# Designing a minibinder against a RidA family protein

The target is a RidA family protein with this sequence: MERVVTSPDPYAAILLSQGIKVGNLAFISGQAGYDDDGEIVKGGFSAQSEQAFSNLSRALEAAGSSLKDVVKVSIFMTDMSNFDALVALRRKYFTEPYPADTLLEVKGLYSEEAVIEIEAIGLITPK

The starting binder is a helical design of 89 residues: GKSVFDVVFDEFPKDENGNPLPDDIIIMLASLKSLAKKGKSYEEIKEEFEEIMKNRPDLLSEEEEEVVKEFLEKYPDEIEKESEEYRNQ

Here is the predicted structure of the unmutated complex.
Amino acid sequence: MERVVTSPDPYAAILLSQGIKVGNLAFISGQAGYDDDGEIVKGGFSAQSEQAFSNLSRALEAAGSSLKDVVKVSIFMTDMSNFDALVALRRKYFTEPYPADTLLEVKGLYSEEAVIEIEAIGLITPK
Amino acid sequence: GKSVFDVVFDEFPKDENGNPLPDDIIIMLASLKSLAKKGKSYEEIKEEFEEIMKNRPDLLSEEEEEVVKEFLEKYPDEIEKESEEYRNQ
Repeated sequence: MERVVTSPDPYAAILLSQGIKVGNLAFISGQAGYDDDGEIVKGGFSAQSEQAFSNLSRALEAAGSSLKDVVKVSIFMTDMSNFDALVALRRKYFTEPYPADTLLEVKGLYSEEAVIEIEAIGLITPK
Repeated sequence: GKSVFDVVFDEFPKDENGNPLPDDIIIMLASLKSLAKKGKSYEEIKEEFEEIMKNRPDLLSEEEEEVVKEFLEKYPDEIEKESEEYRNQ
């Protein structure tokens, strides 16, 4: 198995990988809406969710995968009132067949400011 | 009830995918609707939109930002009433 490496990588200092490749699957750690300095972006759910998808895309691409290759996604939100926005984000970032999905409302994420975190399993396609 | 955030789909032509507006506008409006569901006032929702665009100007093009601004300016009383209804649930 092989570690997925991104730049920046805010997870290395807290002893986890951005992702792990095993065979043709990439297991990507949950991505919150952090910026290049590892700080949660301002702008509430809209800004954080767009940044989280950007961070997820970066990690998937580093693994040789992509958002189009995601087969399973798990989405953690602190406020389910954002459900309609999330459905719109699924349509923006995924395509048919849409990934298998788990959506949870949680009491909190790793940072007090974080309102969304997204983890994924993607296919690694030969180039 | 129909949400005021959904009326915009009736007033604008649909794109080739059957959506009345670009995906980025739909995501933004749905996110602002979530604030109304939390009981935020019209002014709080407007201020949040302004803060979002200050911090992430890449989320909407200038044209798309103007569409959201026009929506907020057109429906201030309706947005406030919807937020009040959620506060009273």

The site spans two stretches of the target, V41 to Q51 and D79 to K92. It includes nonpolar A85, A88 and L89, acidic E50, D79 and D84, and basic R91 and K92.

Every structure and binding outcome here is a computational prediction, not a measurement. Each variant mutates the best binder so far, called the reference.

## D23E, K38E, E66K

Problem. Binder D23 and K38 form salt bridges with target R91 and D79, respectively; E66 has no steady contact. Do D23E, K38E and E66K leave the target bound more firmly?

Solution. No, less firmly, by prediction. No reliable pose emerges, so the cause is unclear, though E38 might repel target D79.

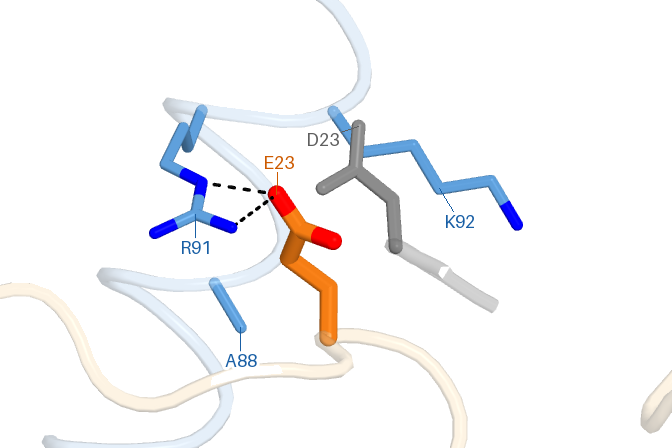
D23E near target A88, R91 and K92, with the old side chain gray, the new orange and target residues blue. The close-ups each come from a single predicted structure, whose polar contacts are dashed; the text follows the consensus of the predictions, so the two can differ.

## I27M

Problem. Binder I27 rests against target A88, L89 and K92. Is I27M harmful or helpful?

Solution. Harmful, the prediction suggests. The binder's placement becomes uncertain; flexible methionine may fit this largely nonpolar patch less well than branched isoleucine.

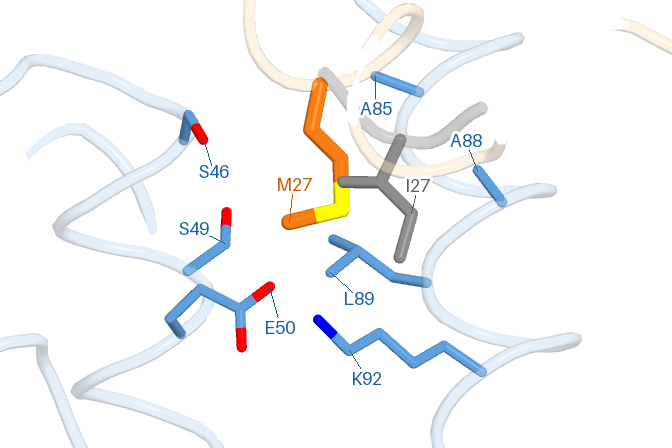
I27M near target A88, L89 and K92.

## A30W, K37H, K38R

Problem. Binder A30 touches target D84 and A85, while K37 and K38 pair with target D84 and D79. True or false: A30W, K37H and K38R would boost affinity.

Solution. False; predicted affinity goes down, with no dependable pose. Tryptophan may crowd the interface, but its effect is not isolated.

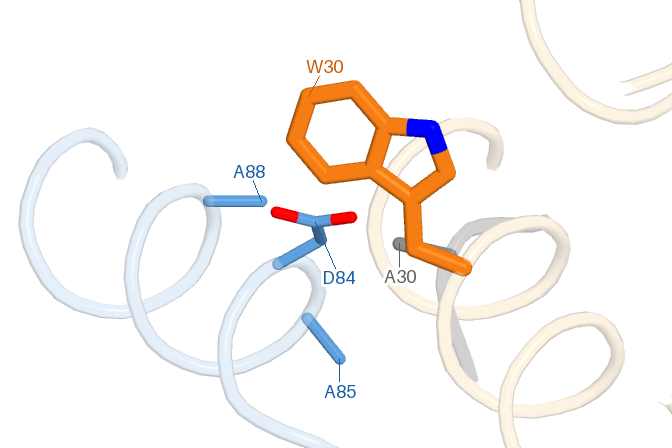
A30W near target D84, A85 and A88.

## D23E, L59V

Problem. Binder D23 pairs with target R91, and L59 meets target S46, A47 and E50. Can D23E with L59V be regarded as beneficial?

Solution. No, the pair is predicted to be detrimental, and the pose is unresolved. Both variants containing D23E lose, but neither tests it alone.

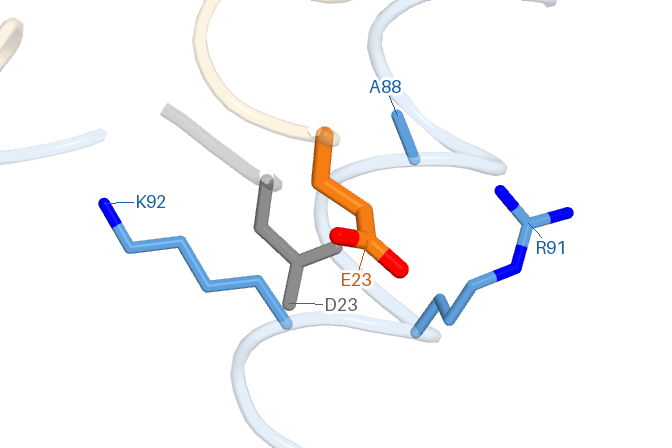
D23E near target A88, R91 and K92.

## P13I, D23P, N55E

Problem. Binder P13 has no steady contact, D23 pairs with target R91, and N55 touches target K42. Do P13I, D23P and N55E make a weaker or stronger partner?

Solution. Stronger, by prediction, and all three carry forward. P23 lies against target A88, R91 and K92, and binder P20 and L21 gain contacts with R91. Neither I13 nor E55 makes steady contact. Proline may suit the start of helix 2, though credit cannot be divided.

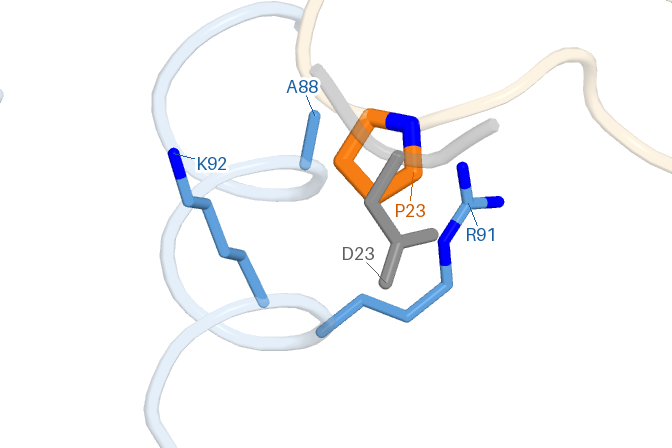
D23P near target A88, R91 and K92.

## K38Q, I52A

Problem. Binder K38 now simply touches target D79, while I52, in helix 3, meets target G43. Is the K38Q, I52A variant a stronger binder than the reference?

Solution. Yes, predicted stronger, and both mutations stay. Each position keeps its partner, while binder E48 gains a hydrogen bond to the target's G44 backbone. Smaller alanine may let helix 3 settle against that loop.

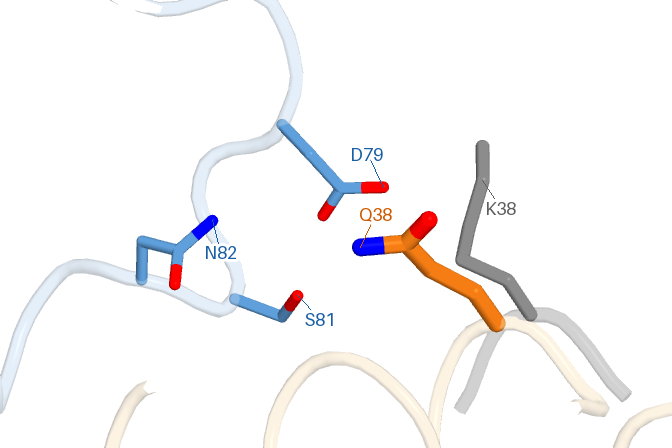
K38Q near target D79, S81 and N82.

## K37T, A52E

Problem. Binder K37 grazes target S81, and A52 touches target G43. Would you expect K37T with A52E to hold the target more firmly?

Solution. No, far less firmly in the model. T37 and E52 hydrogen-bond to target S81 and G44, respectively, but binder E48 loses its bond to G44. The new bonds may not repay the cost of confining a charge.

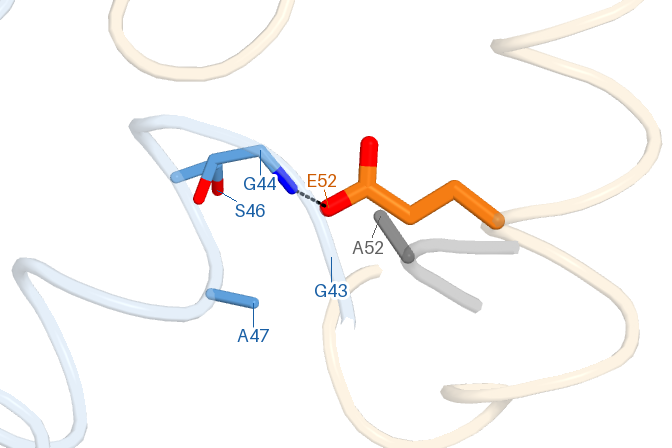
A52E near target G43 and G44.

## A30H, S34L, Q38N

Problem. Binder A30 touches target D84 and A85, S34 hydrogen-bonds to target S81 and N82, and Q38 meets target D79. Is combining A30H, S34L and Q38N harmful or helpful?

Solution. Very harmful, by prediction, with no trustworthy pose. Losing serine's hydroxyl and adding bulk at two close contacts are plausible causes.

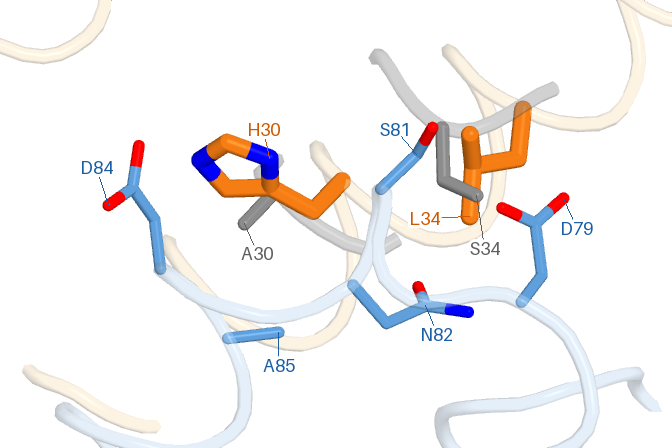
S34L and A30H near target S81, N82, D84 and A85.

## K33Y, E48D

Problem. Binder K33 forms a salt bridge with target D84, and E48 bonds to target G44. True or false: K33Y with E48D would boost affinity.

Solution. False; computed affinity drops. Y33 touches target S81 and N82 instead, and D48 makes no steady contact. The two lost polar interactions probably outweigh the new packing.

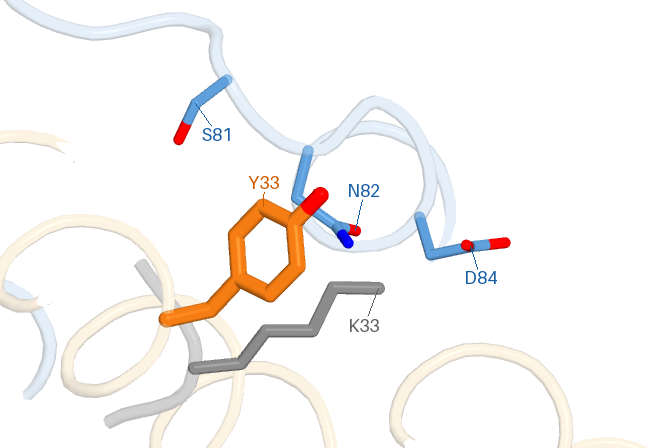
K33Y near target S81, N82 and D84.

## F5L

Problem. Binder F5, in helix 1, has no lasting target contact. Can F5L be regarded as beneficial for engagement?

Solution. Yes, it is predicted to be beneficial and joins the reference. L5 also lacks steady contact, but binder F9 now reaches target D84, while some contacts elsewhere, including binder E48's bond, disappear. The contacts alone do not explain the gain; internal repacking might.

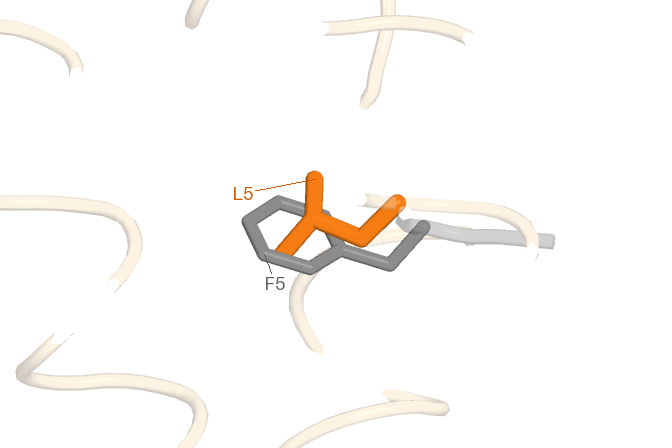
F5L, with no target residue close enough to draw.

## D24E

Problem. Binder D24 pairs with target K92 but lies near the target's like-charged E50. Is the D24E variant a weaker or stronger partner?

Solution. Apparently neither, by prediction, so D24 stays. E24 keeps the salt bridge, suggesting that either acid can serve here.

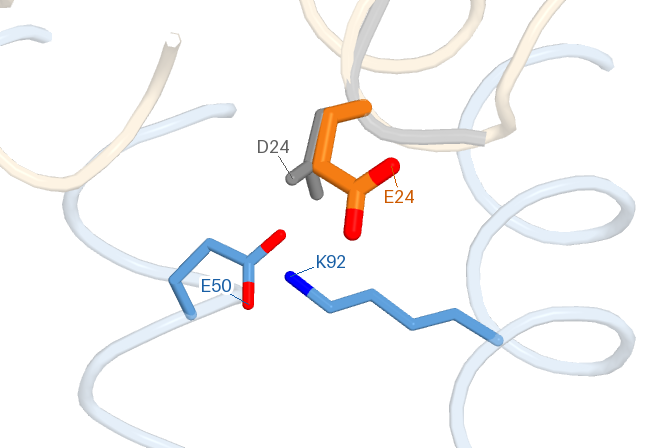
D24E near target E50 and K92.

## P23Y, I27L, E55D

Problem. Binder P23 touches target K92, I27 meets target S46, A88 and L89, and E55 now reaches target K42. Is the P23Y, I27L, E55D variant stronger than the reference?

Solution. No, it is predicted to be far weaker. Y23 and D55 keep their partners, while L27 trades target A88 for F45, E50 and A85. Altered fit or the loss of proline's rigidity could be responsible.

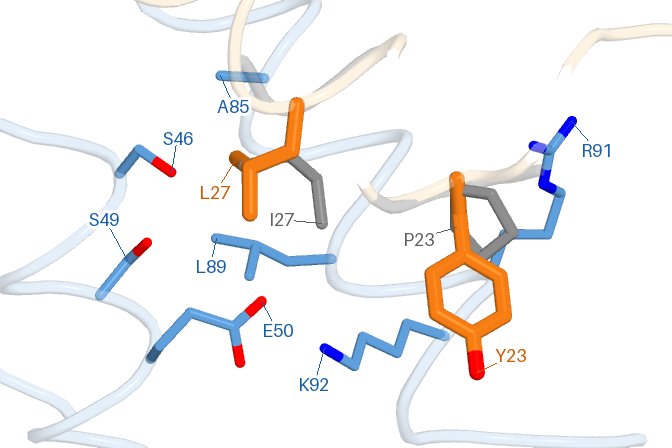
I27L and P23Y near target S46, L89 and K92.

## P20E, S34D, R56N

Problem. Binder P20 touches target R91, S34 bonds to target S81 and N82, and R56 bonds to the target's A47 backbone. Do P20E, S34D and R56N leave the target held more firmly?

Solution. No, much less firmly in the model, with no convincing pose. One possible cause is repulsion between D34 and target D79.

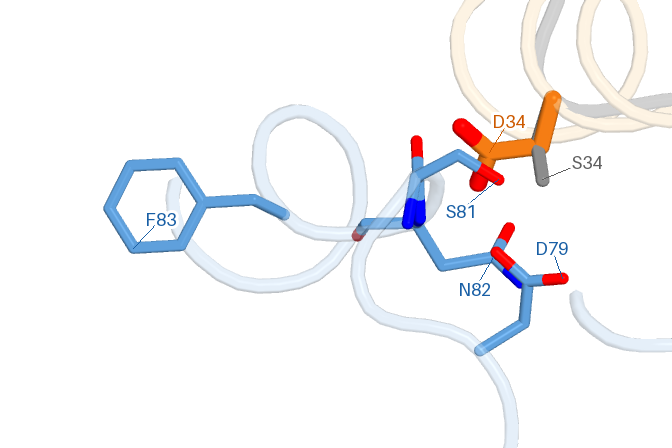
S34D, laid onto the earlier design's pose, near target D79, S81 and N82.

## I27Q, Q38R, E55D

Problem. Binder I27 sits against target S46, A88 and L89; Q38 and E55 touch target D79 and K42. Is combining I27Q, Q38R and E55D harmful or helpful?

Solution. Very harmful, as computed, and the pose is uncertain. Polar glutamine probably suits the nonpolar patch poorly, though the other mutations may contribute.

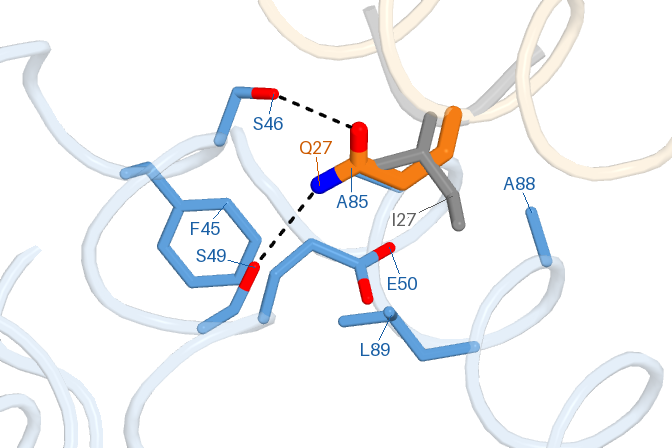
I27Q near target S46, A88 and L89.

## I13V, K37R, E55N

Problem. Binder I13 lacks steady contact, while K37 and E55 touch target S81 and K42. True or false: I13V, K37R and E55N would raise affinity.

Solution. False; predicted affinity falls. These positions' contacts are unchanged and offer no explanation, although N55 gives up a negative charge near target K42.

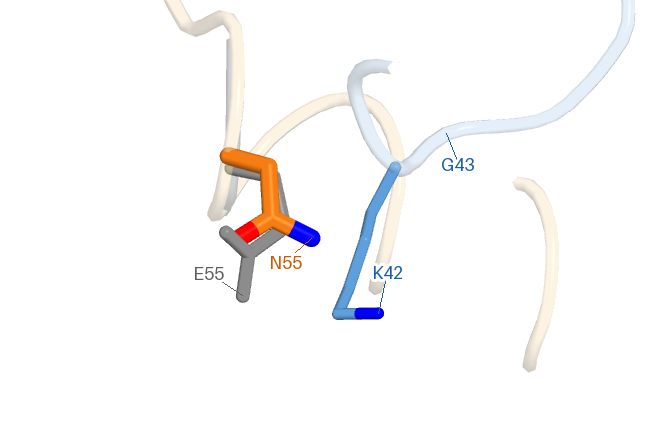
E55N near target K42 and G43.

## D24N, S34D, P76G

Problem. Binder D24 pairs with target K92, S34 bonds to target S81 and N82, and P76 has no steady contact. Can D24N, S34D and P76G be considered beneficial?

Solution. No, together they are predicted to be highly detrimental. N24 keeps only a hydrogen bond to target K92, and D34 loses serine's bonds while lying near target D79. Poorer charge matching is a likely reason.

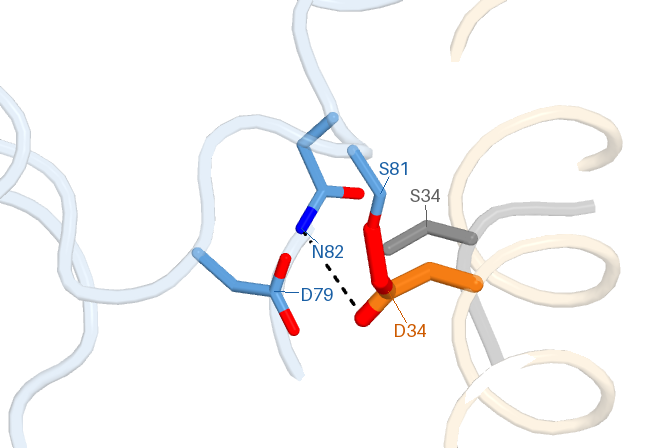
S34D near target D79, S81 and N82.

## S34D, L35F, Q38E

Problem. Binder S34 bonds to target S81 and N82, L35 lacks steady contact, and Q38 touches target D79. Do S34D, L35F and Q38E make a weaker or stronger partner?

Solution. Far weaker, the model suggests. F35 reaches target G44 and D34 bonds to target N82, but D34 also neighbors target D79, with which E38 loses contact. This loop probably disfavors added acids.

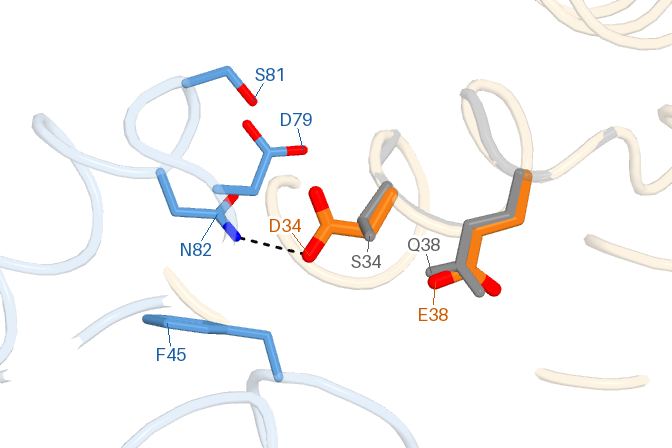
S34D and Q38E near target D79, S81 and N82, with the old binder laid onto the new pose.

## I26W

Problem. Binder I26, in helix 2, rests on target A88. Is the I26W variant a stronger binder than the reference?

Solution. No, predicted binding is far weaker. W26 still touches target A88, but binder F9 loses target D84. The large ring may disturb neighboring packing.

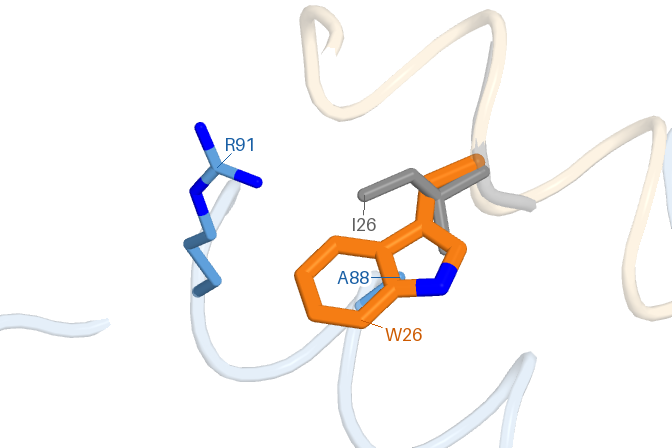
I26W near target A88 and R91.

## F9K, K37Y

Problem. Binder F9 and K37 touch target D84 and S81, respectively. Would F9K with K37Y leave the target bound more firmly?

Solution. No, far less firmly by prediction. No reliable pose shows why, though losing phenylalanine may loosen the packing of helix 1.

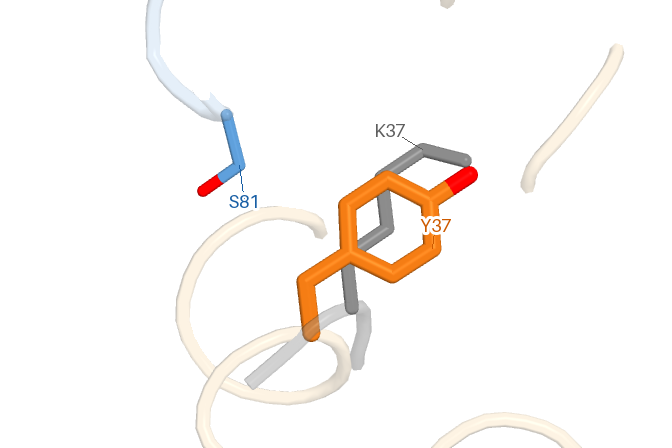
K37Y near target S81.

## What this target wants

The best design carries F5L, P13I, D23P, K38Q, I52A and N55E. It has a confidently modelled interface and is predicted to bind far better than the start.

Its sequence is: GKSVLDVVFDEFIKDENGNPLPPDIIIMLASLKSLAKQGKSYEEIKEEFEEAMKERPDLLSEEEEEVVKEFLEKYPDEIEKESEEYRNQ

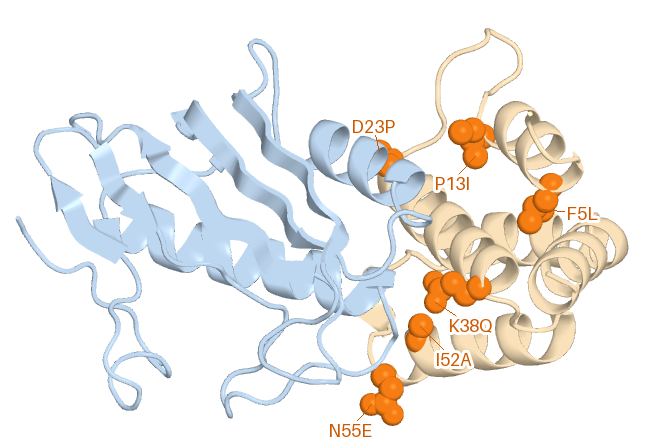
The final complex, with the target pale blue, the binder pale orange and side chains that differ from the start as orange spheres.

The predictions favor an interface carried by binder helix 2, with I26, I27 and small A30 covering target A85, A88 and L89. Around these, they favor an acid at binder position 24 for target K92, lysine at 33 for target D84, and serine at 34 for target S81 and N82. Binder P23, neutral Q38 and small A52 belong to winning combinations, while F9, E55, R56 and L59 extend the interface. Leucine at binder position 5 appears to help indirectly.

The predictions argue against tryptophan at binder position 26 and methionine at 27, each tested alone. Less certainly, because the mutations come in groups, they discourage other replacements of I27, bulk at 30, replacing K37, and acids at 34 or 38 beside target D79.